The starting design is a 77-residue, three-helix minibinder set against the replication termination protein of Bacillus vallismortis.

Starting design: SEEEREEALREFAEEGREIIEEILEEFEAEGNDDLEEKEMVLENALEFIAESREARELARELVREAMARAREAQAAQ

Target: MKEEKRSSTGFLVKQRAFLKLYMITMTEQERLYGLKLLEVLRSEFKEIGFKPNHTEVYRSLHELLDDGILKQIKVKKEGAKLQEVVLYQFKDYEAAKLYKKQLKVELDRCKKLIEKALSDNF

Structure prediction before any mutation:
Amino acid sequence: MKEEKRSSTGFLVKQRAFLKLYMITMTEQERLYGLKLLEVLRSEFKEIGFKPNHTEVYRSLHELLDDGILKQIKVKKEGAKLQEVVLYQFKDYEAAKLYKKQLKVELDRCKKLIEKALSDNF
Amino acid sequence: SEEEREEALREFAEEGREIIEEILEEFEAEGNDDLEEKEMVLENALEFIAESREARELARELVREAMARAREAQAAQ
């Protein structure tokens, strides 16, 4: 059996790309902190039946940190001596914007592919 | 209060152990035995939900314990 040795371009956008997109948007909205992140993301995709798991969520977050798009800030709450939360903020917002712009090109292509399949066969 | 602090840490530990178990099950389902990646994911997950310095210190202990067991299980294969 012959198989293509070289990795081909994915048919659709990868799960991590979707998750990173949402995390970037949540960071723009100052909502990426102290949440039950998995529950929030699952709620976004509930109607479609997409259920990211813990591992993919935190891999996505790590990649944004490792790529220098996000950074962690530890903030001590005044008046709550023992409370300290981790905030996620942009380290390089221009890189975040470029990521979203490039992903939009891929998403538009995937949309056209799916729409063609639905139109041709249904 | 001291009672509220102790209860908060106990609740964090219970939630943390549940998340650790779920993540390790997810790695097993993938067939992924990369110990370094397991540790990174566990650390990120628990740090994200920790709301105090004490909780983060406990998170490190929970992850260390989980990784020790994962290393033993992998070595016994």

The binder's first two helices lie against one target helix. Binder Ile19, Glu22 and Ile23 gather around target His54, while binder Glu26 hydrogen-bonds to the target backbone at His54 and Thr55. Binder Glu30 and Glu37 form salt bridges with target Arg59. On the binder's second helix, Phe48 sits in a hydrophobic pocket of target Leu32, Tyr33, Leu35, Leu37, Tyr58, Leu61 and Tyr88. The binder loop that follows pairs its backbone with a target strand at Glu84.

Every structure here is predicted, and every binding outcome is computed from those structures rather than measured. Each design is compared with the baseline, the best design so far.

## Design 1: I23S, E37Q, M40T

What impact do I23S, E37Q and M40T have on binding strength?

Result: Predicted binding strength falls sharply. In the baseline, these binder positions meet target His54, Arg59 and His62, respectively. The new design has no reliable pose, so its contacts are unknown. Trading two hydrophobic side chains for small polar ones plausibly removes needed packing.

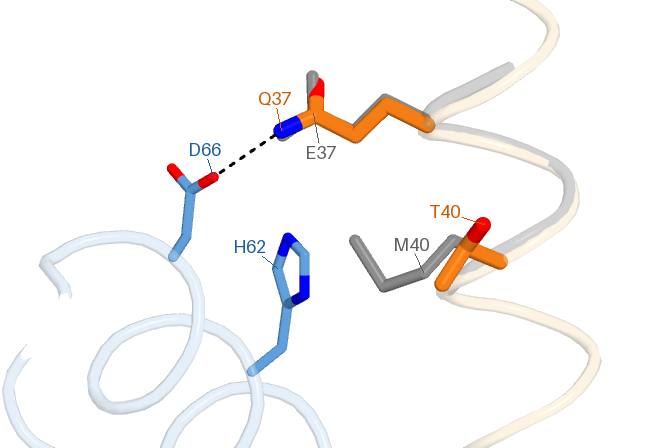
E37Q and M40T near target His62 and Asp66, with the old binder laid onto the new pose, old side chains gray, new ones orange and target residues blue. Throughout, dashed lines are the polar contacts of just the one model drawn; some don't hold up in repeat predictions, and the text doesn't count them.

## Design 2: R5F, E37Q

What's the verdict on R5F with E37Q?

Result: Neutral, with predicted binding about the same. On the binder's first helix, Phe5 rests against target Leu82, which arginine only grazes. Binder Gln37 holds target Arg59 by a hydrogen bond in place of the salt bridge, suggesting that this charge is dispensable. Neither replacement is kept.

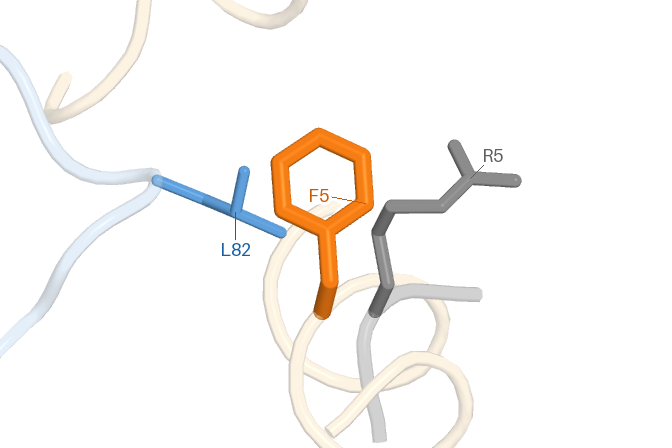
R5F beside target Leu82.

## Design 3: A45P, F48M, R53E

Which way does affinity move with A45P, F48M and R53E?

Result: Downward, in the prediction. Binder Met48 gains a backbone hydrogen bond to target Gly34 but loses the ring's contacts with Leu35, Tyr58 and Leu61. Binder Pro45 still meets target Tyr58, though proline may strain the second helix. Binder position 53 stays marginal to the interface.

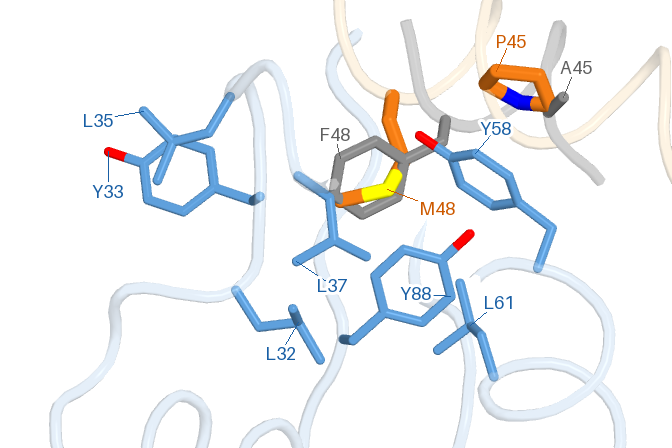
F48M and A45P among target residues including Tyr33, Leu37, Tyr58 and Tyr88.

## Design 4: E26N, N44A

How do E26N and N44A affect binding strength?

Result: Modelled binding strength decreases. Binder Asn26 still bonds to target Thr55 but loses glutamate's hold on the target backbone, probably because it is shorter and uncharged. Binder Ala44 only skims target Tyr58, where asparagine makes firm contact.

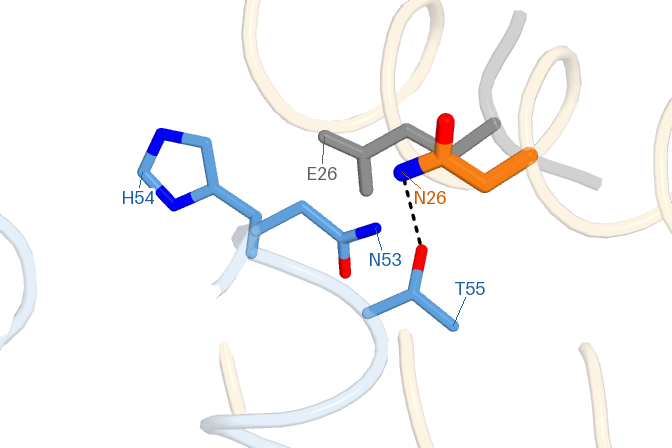
E26N beside target Asn53, His54 and Thr55.

## Design 5: E26M, N44S

How should we judge E26M with N44S?

Result: Very unfavourable, with far weaker predicted binding and no dependable pose. Methionine at binder position 26 cannot reproduce glutamate's hydrogen bonds, and serine at 44 offers target Tyr58 less surface. Either loss could contribute.

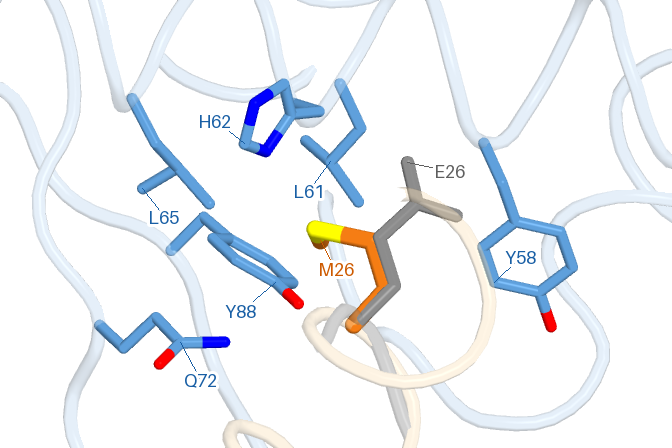
E26M with target residues including Tyr58, Leu61 and His62, the old binder overlaid on the new pose.

## Design 6: I19H, M40L

Where does affinity go with I19H and M40L?

Result: Steeply downward, as computed. Baseline Ile19 and Met40 lie against target His54 and His62, respectively. A polar ring at one site and a branched chain at the other may fit poorly, but the new pose is too uncertain to tell.

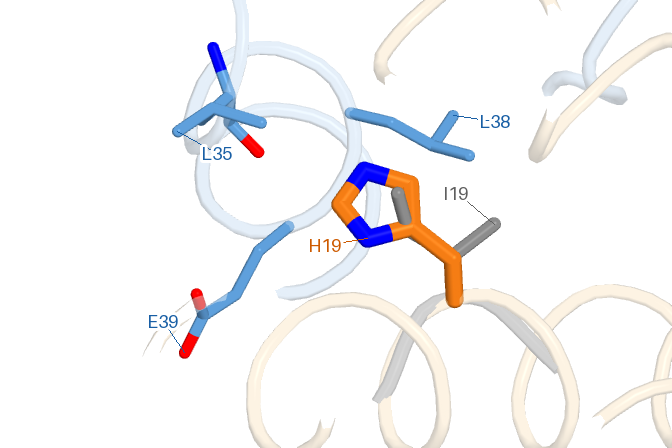
I19H with target Leu35, Leu38 and Glu39, the old binder overlaid on the new pose.

## Design 7: E47T, E51Q, R53E

What do E47T, E51Q and R53E do to binding strength?

Result: Predicted binding strength increases slightly. In the binder's loop, Gln51 keeps the backbone bond to target Glu84, adding a hydrogen bond to Gln83 and packing against Val85. On the binder's third helix, Glu53 turns a marginal position into a salt bridge with target Lys74, though it also nears the target's negative Glu84. Binder position 47 remains peripheral. This design becomes the baseline.

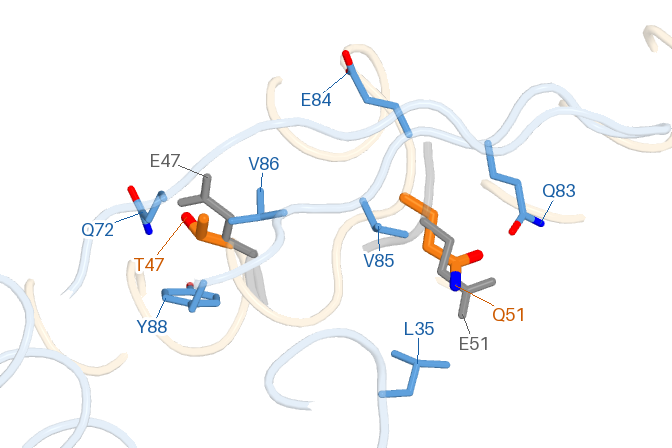
E51Q and E47T with target residues including Gln72, Gln83, Glu84 and Val85.

## Design 8: T47E, Q51E

What's the verdict on reversing two of those replacements, with T47E and Q51E?

Result: Neutral. Modelled binding hardly changes. Binder Glu51 gives up the contacts with target Gln83 and Val85, while binder Glu47 gains a salt bridge to target Lys74, so the effects may cancel. Only R53E now separates this design from the start, hinting that it contributes to the earlier small gain. Design 7 remains the baseline.

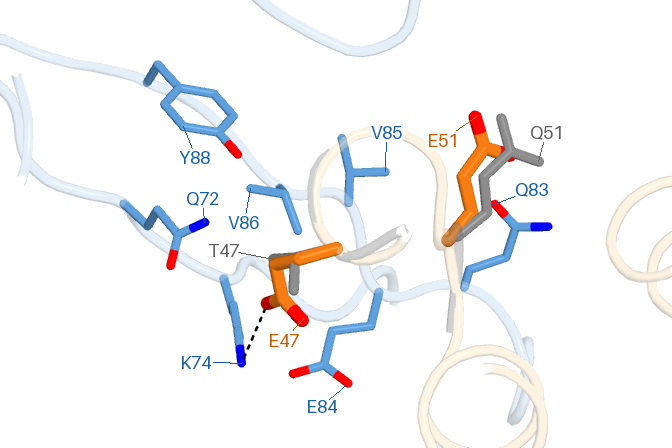
Q51E and T47E with target residues including Lys74, Gln83, Glu84 and Val85.

## Design 9: E26H, E30W, I49E

In which direction do E26H, E30W and I49E move affinity?

Result: Far downward in the prediction, leaving no trustworthy pose. The binder loses the glutamates that engage the target's helix backbone and Arg59, and puts a charge where its Ile49 meets target Leu35. Each is a plausible chemical mismatch.

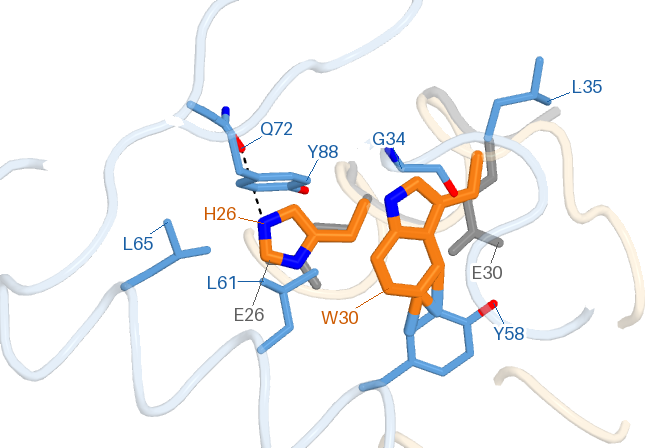
E30W and E26H with target residues including Leu35, Tyr58 and Tyr88, the old binder overlaid on the new pose.

## Design 10: F48V, A50R

What is the impact of F48V and A50R?

Result: Computed binding strength drops greatly, and the binder's placement becomes uncertain. Valine is probably too small for the pocket that binder Phe48 fills. Arginine also adds bulk to the binder's loop, where Ala50 just brushes target Glu84, Val85 and Val86.

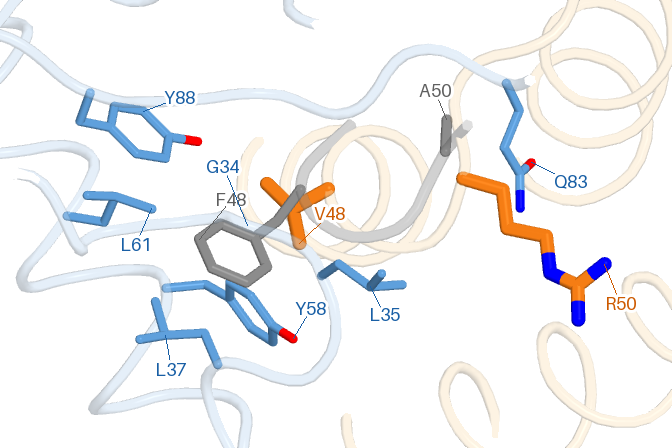
F48V and A50R with target residues including Leu37, Tyr58, Gln83 and Tyr88.

## Design 11: E43R, V63I

How do E43R and V63I fare?

Result: Favourably, as predicted binding improves. These positions on the binder's second and third helices have no consistent target contact before or after, so contacts do not explain the gain. Altered overall charge or internal packing are possibilities. Both replacements join the baseline.

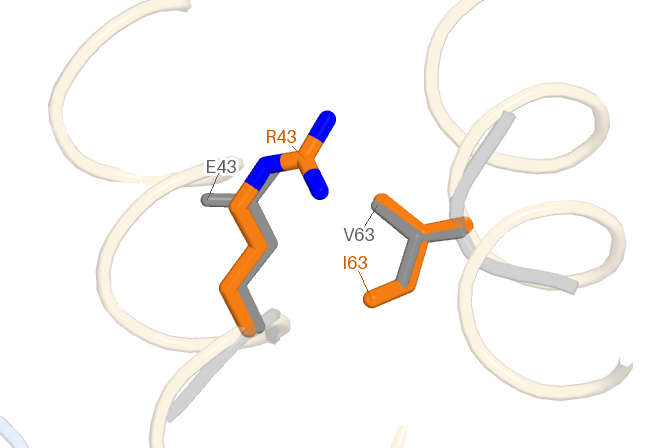
E43R and V63I, with no target residue near enough to draw.

## Design 12: E14A, N44T

Which way does affinity move with E14A and N44T?

Result: Upward, as modelled. Binder Asn44 lies against target Tyr58 and hydrogen-bonds to His62. Threonine gives up that bond but packs against both and also reaches target Leu61, so its methyl group may suit this largely nonpolar patch. Binder position 14 has no lasting target contact in either form, though alanine could stabilize the first helix. The two effects cannot be separated, and both replacements join the baseline.

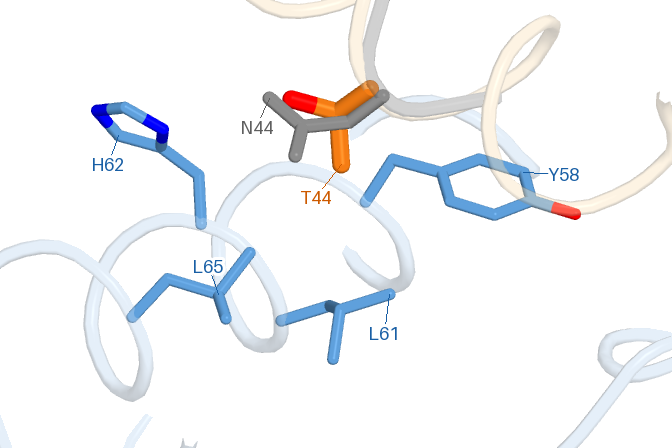
N44T beside target Tyr58, Leu61, His62 and Leu65.

## Design 13: E26S, N32D, S52Q

How does binding strength respond to E26S, N32D and S52Q?

Result: Predicted binding strength decreases sharply. Binder Ser26 reaches target Thr55 but no longer bonds to the target backbone, and binder Thr44 slips off target Tyr58. In the binder's loops, Asp32 gains a salt bridge to target Arg59 and Gln52 keeps the backbone bond to target Glu84. The added salt bridge apparently cannot offset the losses.

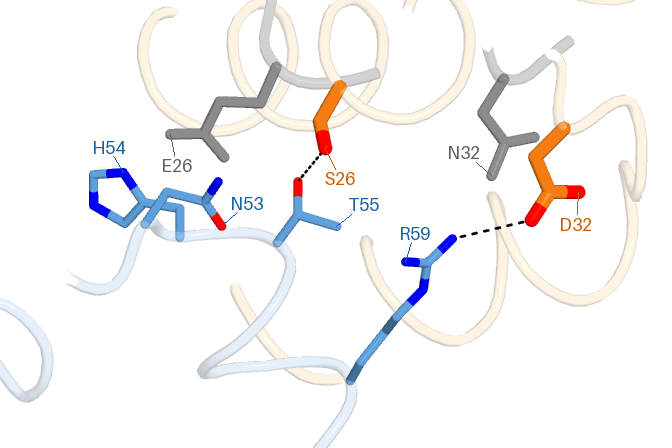
E26S and N32D with target Asn53, His54, Thr55 and Arg59.

## Design 14: E22L, F48W

What's the verdict on E22L with F48W?

Result: Unfavourable, with weaker binding expected. Binder Trp48 keeps phenylalanine's pocket contacts and adds a hydrogen bond to the backbone of target Gly34. Binder Leu22 still touches target His54 but cannot hydrogen-bond to it. That lost bond, or crowding by the larger ring, may be responsible.

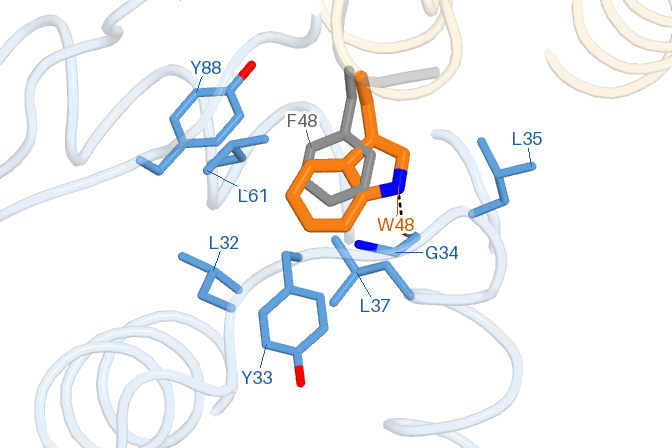
F48W among target residues including Tyr33, Gly34, Leu37 and Tyr88.

## Design 15: E26S, F48V

Where do E26S and F48V take affinity?

Result: Far downward, by prediction. Binder Ser26 again lacks the bonds to the target backbone. Binder Val48 reaches only target Gly34 and Tyr58, losing Leu32, Tyr33, Leu37, Leu61 and Tyr88. Shorter side chains seem to loosen a polar and a hydrophobic anchor at once.

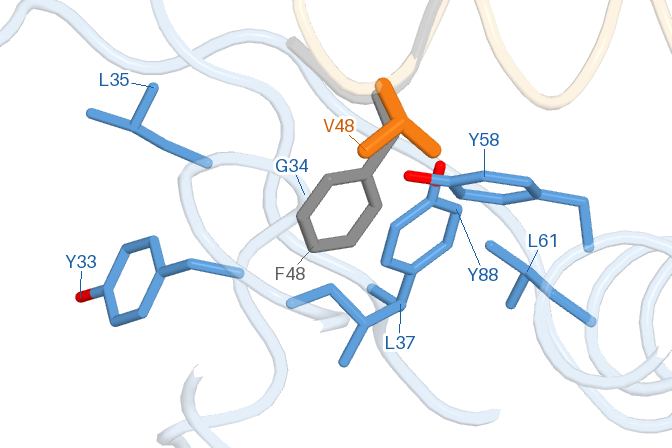
F48V among target residues including Gly34, Leu37, Tyr58 and Tyr88.

## Design 16: E26L, A45I

What effect do E26L and A45I have on binding strength?

Result: Modelled binding strength falls steeply, and no convincing pose emerges. Leucine cannot make the side-chain hydrogen bonds of binder Glu26, and isoleucine may be too bulky where binder Ala45 sits against target Tyr58.

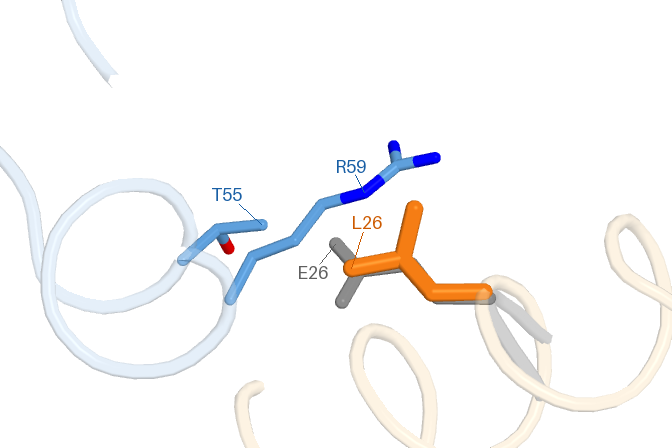
E26L with target Thr55 and Arg59, the old binder overlaid on the new pose.

## Design 17: F27W, S52K

How should we judge F27W with S52K?

Result: Very unfavourable, with much weaker computed binding. Binder Trp27 hydrogen-bonds to target Thr55 instead of packing against it, and nearby binder Glu30 loses its salt bridge to target Arg59. Binder Lys52 leans on target Gln83 but loses the backbone bond to Glu84. The larger side chains may unsettle both ends of the interface.

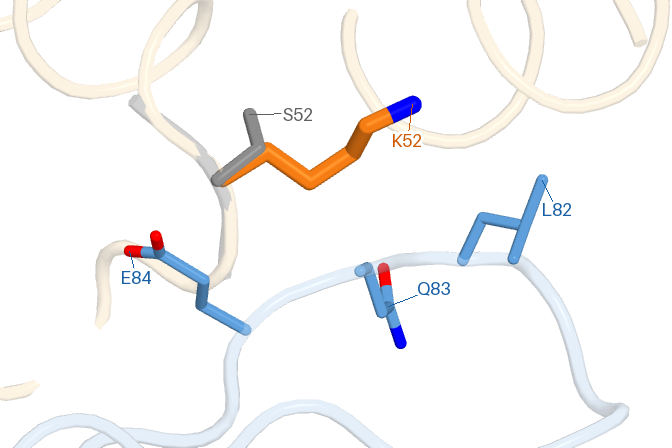
S52K beside target Leu82, Gln83 and Glu84.

## What the target wants

Design 12 is the best overall, carrying E14A, E43R, N44T, E47T, E51Q, R53E and V63I. Its interface is confidently modelled, and its predicted binding is far better than that of the start.

Final design: SEEEREEALREFAAEGREIIEEILEEFEAEGNDDLEEKEMVLRTALTFIAQSEEARELARELIREAMARAREAQAAQ

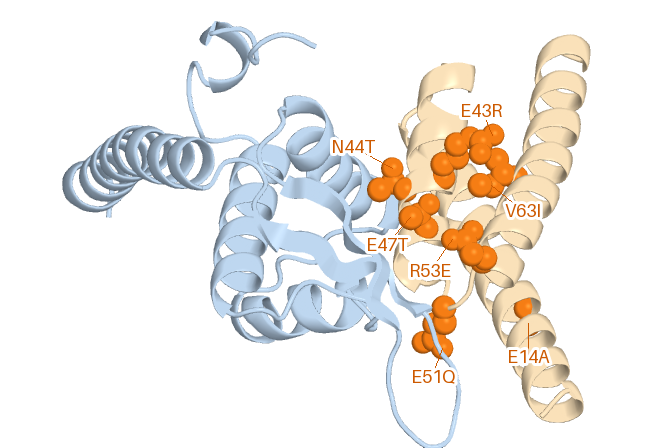
The final complex, with the target pale blue, the binder pale orange and side chains that differ from the start as orange spheres.

The predictions favor two binder anchors. Glu26 offers a carboxylate to target His54 and Thr55 at the start of a helix, where exposed backbone amides welcome negative charge. Phe48 fills the pocket around target Leu37, Tyr58, Leu61 and Tyr88 with an aromatic ring. Every design that replaces either fares worse, although each also carries other replacements.

Around these anchors, the favored binder surrounds target His54 with hydrophobic Ile19 and Ile23 and hydrogen-bonding Glu22. It sets Phe27 against target Thr55, Met40 against target His62, and compact Thr44 and Ala45 against target Tyr58. Acidic side chains face target Arg59 and Lys74, though glutamine appears tolerated at binder position 37. The backbone of binder residues 51 and 52 pairs with target Glu84, and positions outside the interface can matter too.

The predictions argue against shortening either anchor, making binder position 26 hydrophobic, swapping hydrophobic contacts for polar ones, putting proline in the second helix, or adding bulk at binder positions 27, 45, 48 and 52.